Scientist: The target is a DUF1642 domain-containing protein from Cyanophyceae, possibly just one domain of it. Its sequence is: MNQAEIETALKTAFFECEKAFCPLNDRQKEIILQTLLAPFSRPCDLLENPLDQLTSEQRQALLTFIQSQQEQNLSWKITLLNDWLNNQDSGAVQFIRDEYGMVWINQIQPVHLEKFLAQERQKRLQIGDRLEVCNGLWEWVQEEGPCFPEWFPCVVVGLSQVDDGESTYTSCVVRFETGTEFEIQGVYEWNQSYWRFAPSVS

The starting design is a helical minibinder of 83 residues: SGPYRRIFFAQIAELKRIQDEALAETSPERKAYLQEQDLIANREINAFIRSLFQSGDKNDRRLARLFQRALFRVIIDYVRKAR

Predicted complex (target, then binder):
Amino acid sequence: MNQAEIETALKTAFFECEKAFCPLNDRQKEIILQTLLAPFSRPCDLLENPLDQLTSEQRQALLTFIQSQQEQNLSWKITLLNDWLNNQDSGAVQFIRDEYGMVWINQIQPVHLEKFLAQERQKRLQIGDRLEVCNGLWEWVQEEGPCFPEWFPCVVVGLSQVDDGESTYTSCVVRFETGTEFEIQGVYEWNQSYWRFAPSVS
Amino acid sequence: SGPYRRIFFAQIAELKRIQDEALAETSPERKAYLQEQDLIANREINAFIRSLFQSGDKNDRRLARLFQRALFRVIIDYVRKAR
């Protein structure tokens, strides 16, 4: 039995459960799909981020869709599942069903999304932005052990690209209240968790 | 390398000296002057660190990261004291 035949049978089975007043919940549908369609899914090892398989355009479309669903307090995976079950076109993200499949979607975890969502936030850094920087940036040079988190307000005064021979990354220069400046190397890379946009003053 | 460490720690000592004077200063005009000197000294240290990142030597880049974190500690200690 090929993938298309199994998918058709699954849709029919889910519909028949509804007709019998025994509808499957979304989790039950996901488990059944994962079990029966796993042999047809694209390969993904534990170290590979599924989103790395997408083109830049496809990844942007997916991230935009996910952000829209999160703003509406909707599960993006459930929305796509229901679109598939009801034969609805998923618009800009329809390629997911056409090229990758629903099992591939279930391989995507929050940690996979966070890498690219963090990059989207950081591409919005501009000179003049107000940030907070955590003392954790220097923690590994301490001899006394870990620091308690403390956040220090600052303003972005410089942004540049740096090529160190191994990689290219963004450098961000911030200015603290004292007028002292600090350059955060790899502001979108290994230092992402040590800075944030300043909260609103009430 | 020992020469790089000597340069960096001399720059850090000068930065700390300026910051300590700024913290103790009561004259607004003198305090503003010392804060400008702090900015200049800070920018010299960052320029030195940047040159190590751009040297193409892996050991220089590692040393640059160590220097950045040491500089950050000095800056944050100053910001904390100035609050």

Where does it sit?

Colleague: Its second and third helices lie against target strands and loops that mix aromatic side chains with acidic ones. All the structures and outcomes here are computed predictions, untested by experiment.

Scientist: The first candidate carries L39E, in the binder's second helix, where the leucine rests against target E181. What happens?

Colleague: It is predicted to bind worse than the start, which remains the current lead. No reliable placement emerges for it, but a glutamate here would probably be repelled by target E181.

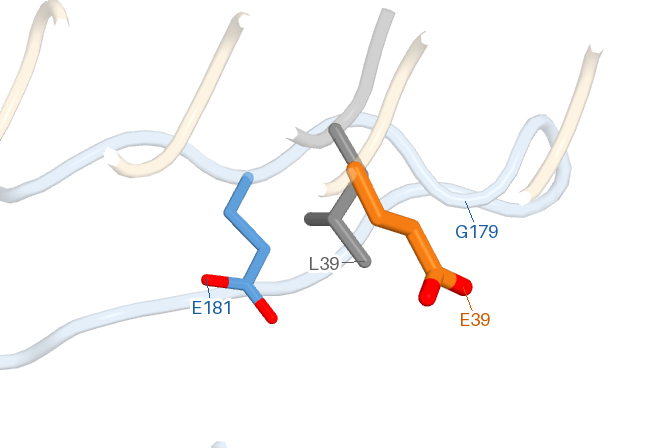
Binder change L39E is shown with target G179 and E181, the old side chain in gray, the new one in orange and target residues in blue. Only one of the repeated predictions is pictured each time, with dashes for its possible hydrogen bonds; only those that persist from model to model count as bonds in the text.

Scientist: In the third helix, binder Q68 hydrogen-bonds to the backbone of target E183. What does Q68S do?

Colleague: Predicted affinity rises, and this becomes the current lead. Serine gives up that hydrogen bond and only grazes target F182. The contacts don't explain the gain, though a small side chain may let the helix settle more comfortably.

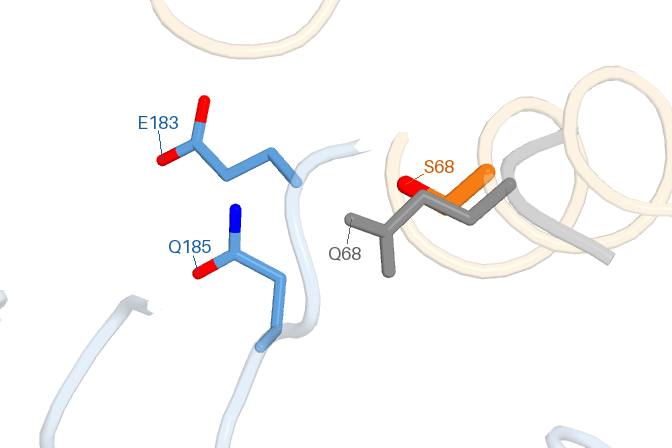
Binder change Q68S is shown with target E183 and Q185.

Scientist: Binder R43, in the second helix, forms a salt bridge with target E181 but lies near the positive target R175. How about R43W?

Colleague: It is predicted to be tolerated, with no clear gain, so R43 stays. Tryptophan finds no lasting contact. Binder L39 shifts from target E181 to G179, and binder D38 loses its hydrogen bond to target T180. Meanwhile, binder N42 meets target T180, and binder N46 bonds to the backbone of target E181. Losing an attraction and a repulsion together may roughly balance out.

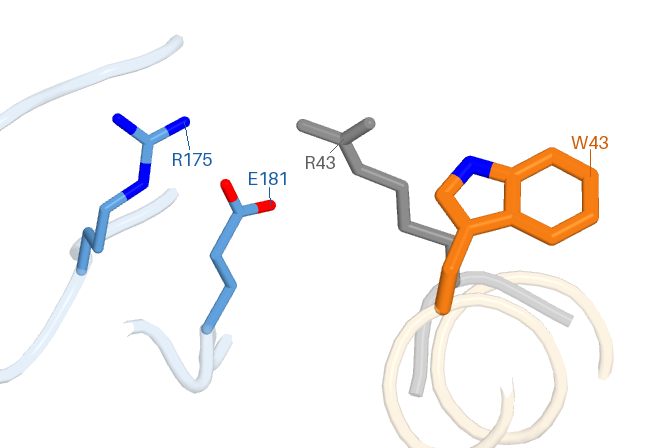
Binder change R43W appears with target R175 and E181.

Scientist: What about I75N? That third-helix isoleucine nestles against target F176, T180 and F182.

Colleague: The change is predicted to be severely damaging. The candidate cannot be placed with confidence. Asparagine is probably too polar for this aromatic patch, where it would shed water with few hydrogen bonds in return.

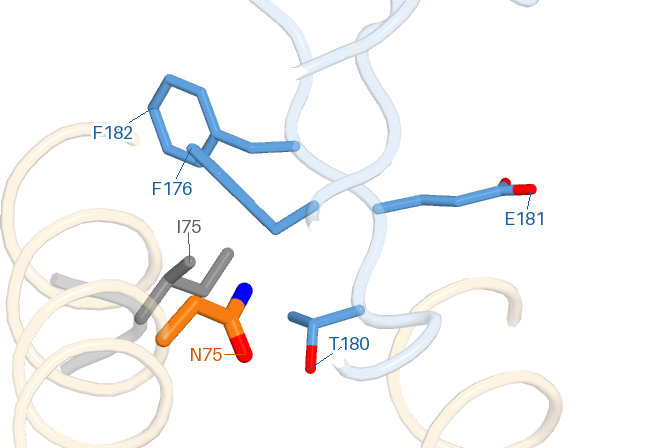
Binder change I75N is drawn with target F176, T180, E181 and F182.

Scientist: On the second helix, binder N42 touches target E181 and hydrogen-bonds to its backbone. How does N42R fare?

Colleague: Predicted affinity falls sharply, and no dependable arrangement remains. Although a positive charge might seem suited to a neighboring glutamate, arginine is probably too long for a position so close to the target's backbone.

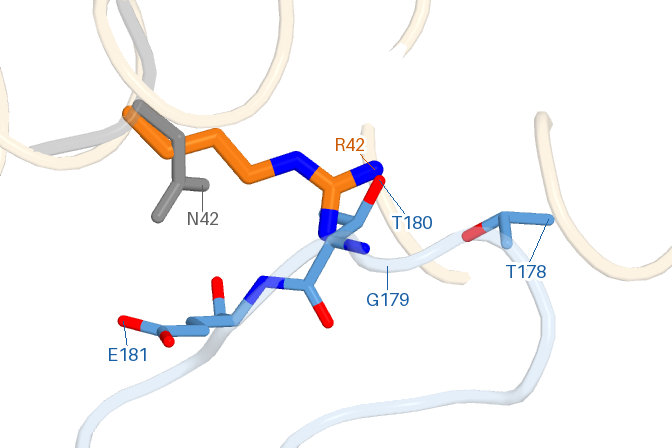
Binder change N42R, laid onto the earlier design's pose, is shown with target T178, G179, T180 and E181.

Scientist: Binder R83, in the loop ending the chain, pairs with target E150 and leans on target F152. What follows from R83W?

Colleague: That candidate is a far poorer predicted binder, with no trustworthy pose. Tryptophan could in principle stack against phenylalanine, but it cannot replace the salt bridge, and its rigid ring may fit badly.

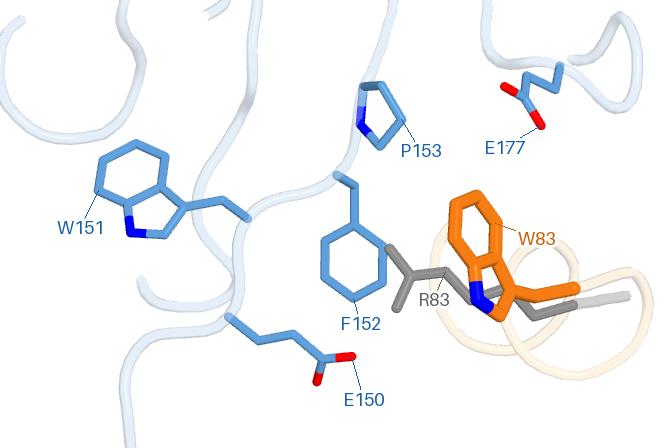
Binder change R83W appears with target E150, W151, F152, P153 and E177.

Scientist: The next candidate combines N42S and A70I. Binder N42 bonds to the backbone of target E181, while binder A70, in the third helix, has no regular target partner. What is the result?

Colleague: The pair is predicted to be highly advantageous, and both join Q68S in the current lead. Serine keeps the backbone bond, and I70 makes no persistent contact. Binder N46 now bonds to that same backbone and touches target F182. Binder D38 settles against target T180, while binder I76 loses touch with target F176. Serine may allow a closer approach, or isoleucine may support the binder's fold, but neither change can be credited alone.

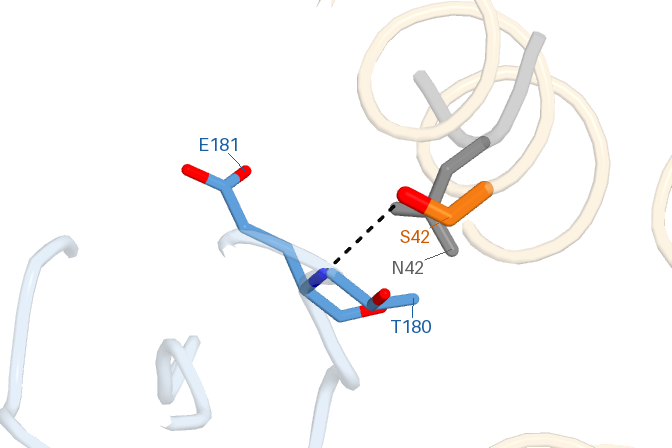
Binder change N42S is shown with target T180 and E181.

Scientist: And K81A? That lysine, late in the third helix, has no stable contact with the target.

Colleague: It is predicted to be helpful, so the current lead takes it on. Alanine doesn't engage the target either, although binder R61 gains a salt bridge to target D164. Alanine may steady the helix, but no local contact explains the improvement.

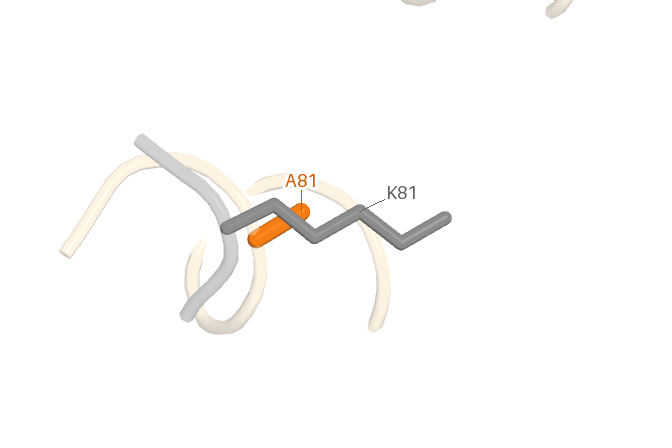
Binder change K81A is shown with no target residue near enough to draw.

Scientist: Binder S68 just brushes target F182. What does S68V give?

Colleague: A poorer predicted binder than the current lead. Valine sits more fully against target F182, but binder R50 loses its hydrogen bonds to target S160 and S171, and binder R61 loses its salt bridge to target D164. With both glutamine and valine behind serine, extra bulk here seems to disturb the fit.

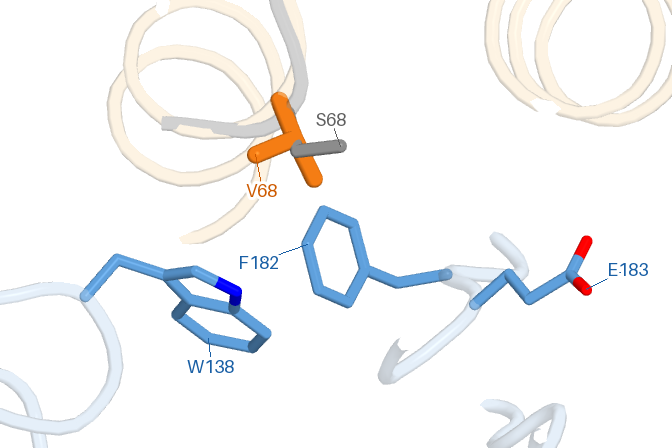
Binder change S68V is drawn with target W138, F182 and E183.

Scientist: Back at binder I75, against target F176, T180 and F182, what about I75L?

Colleague: Predicted affinity falls. Leucine touches the same residues, and binder I76 reaches target W138, but binder R50's hydrogen bonds to target S160 and S171 disappear. The penalty is smaller than with asparagine, suggesting that this patch favors both a hydrophobic side chain and isoleucine's particular shape.

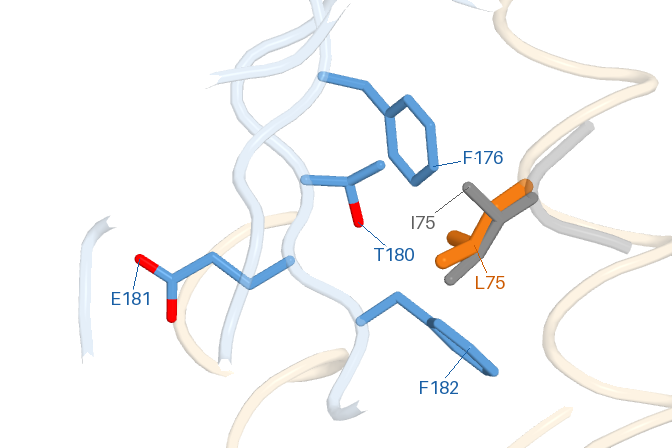
Binder change I75L appears with target F176, T180, E181 and F182.

Scientist: Binder R73, in the third helix, makes no consistent target contact. How does R73V compare?

Colleague: It is predicted to be harmful. Valine meets target W138, while binder R69 loses its contact with that ring. The new contact may be a poor trade, and valine is also less comfortable in a helix than arginine.

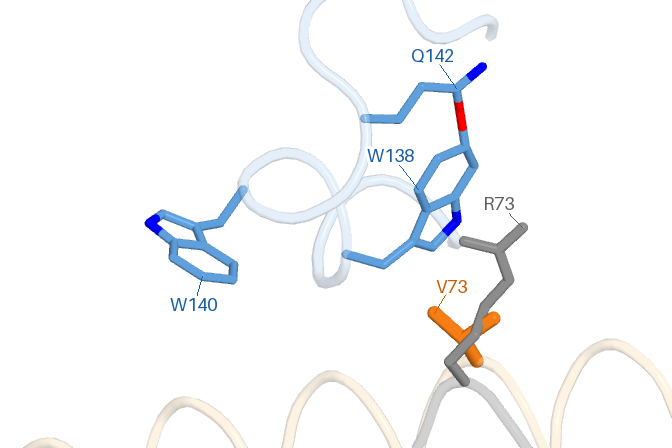
Binder change R73V is shown with target W138, W140 and Q142.

Scientist: Next door, binder F72 sits among target V133, C134, N135, L137, W138 and F182. What happens with F72W?

Colleague: The candidate is predicted to bind worse. Tryptophan exchanges target C134 for F176 and hydrogen-bonds to the backbone of target N135. Binder R83 gains a bond to the backbone of target W151, but binder R61 loses its salt bridge to target D164. The larger ring may shift the helix at a cost the new bonds don't repay.

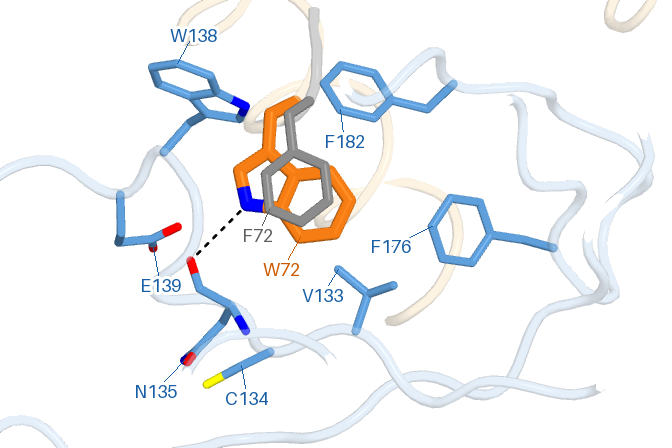
Binder change F72W is drawn with target V133, C134, N135, W138, E139, F176 and F182.

Scientist: What about K58A, early in the third helix, where the lysine has no lasting hold on the target?

Colleague: It is predicted to be harmless but offers no clear benefit, so it isn't carried forward. Alanine also stays out of the interface, which probably explains the indifference.

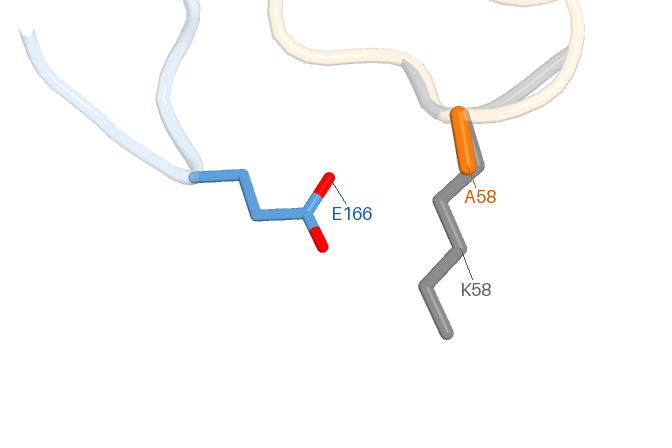
Binder change K58A appears with target E166.

Scientist: From the second helix, binder R50 hydrogen-bonds to target S160 and S171, lies against V162 and forms a salt bridge with E183. What does R50E do?

Colleague: The reversal is predicted to be damaging. Glutamate hydrogen-bonds to target Q185 but loses the arginine's interactions and puts a negative charge near target E183. Binder R61 also loses its backbone bond to target D164 and its packing against E166. Turning attraction into repulsion is the likely cause.

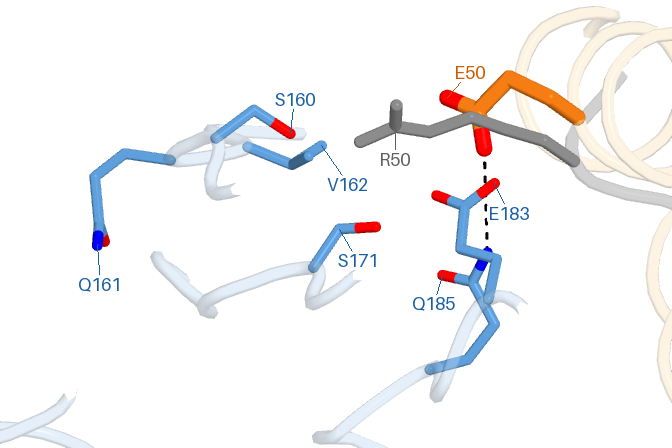
Binder change R50E is shown with target S160, Q161, V162, S171, E183 and Q185.

Scientist: Another candidate pairs Q19T with F53E. Binder Q19, in the first helix, skims target T180, and binder F53, in the second, rests on target Q185. How does it do?

Colleague: It is predicted to bind much worse. Threonine has no regular contact, glutamate still lies against target Q185, and binder V79 picks up target T178. Replacing an aromatic ring with an acid near an acidic surface may be costly, but the contacts show little, and the two changes can't be separated.

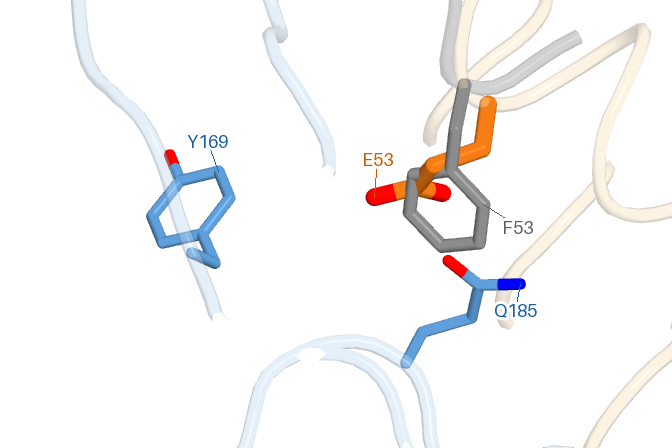
Binder change F53E is drawn with target Y169 and Q185.

Scientist: Which candidate ranks highest overall?

Colleague: The one carrying N42S, Q68S, A70I and K81A, a far better predicted binder than the start, with a confidently modelled interface. Its sequence is: SGPYRRIFFAQIAELKRIQDEALAETSPERKAYLQEQDLIASREINAFIRSLFQSGDKNDRRLARLFSRILFRVIIDYVRAAR

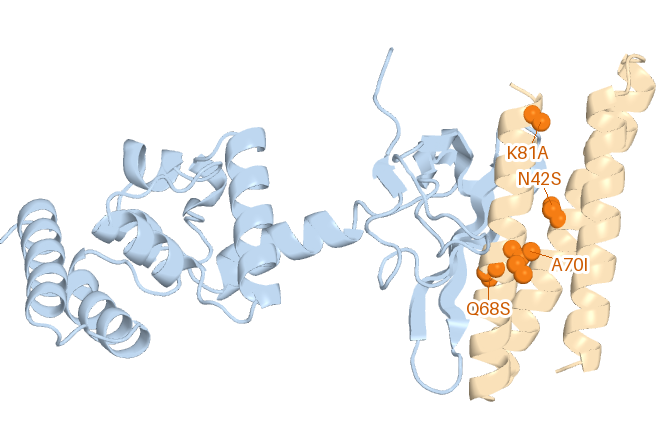
The whole final complex shows the target in pale blue, the binder in pale orange and the side chains that differ from the start as orange spheres.

Scientist: So what does this target want from a binder?

Colleague: The predictions favor a hydrophobic face on the third helix, with binder F72, I75, I76 and V79 covering target W138, F152, F176 and F182. Shape appears to matter, since phenylalanine outranks tryptophan at 72 and isoleucine outranks leucine at 75.

Around that face, they favor arginines opposite acids: binder R50 with target E183, binder R61 with target D164 and E166, and binder R80 and R83 with target E150. Near the target strand from E181 to E183, they favor compact polar residues, with binder S42 and N46 bonding to its backbone and S68 adding little bulk. Support for S42 comes only together with I70, which, like the favorable A81, lies outside the contacts.

They argue against acids at binder positions 39 and 50, and possibly 53, as well as asparagine at 75, arginine at 42, valine at 68 or 73, and tryptophan at 83. An added contact is best judged alongside whatever it displaces.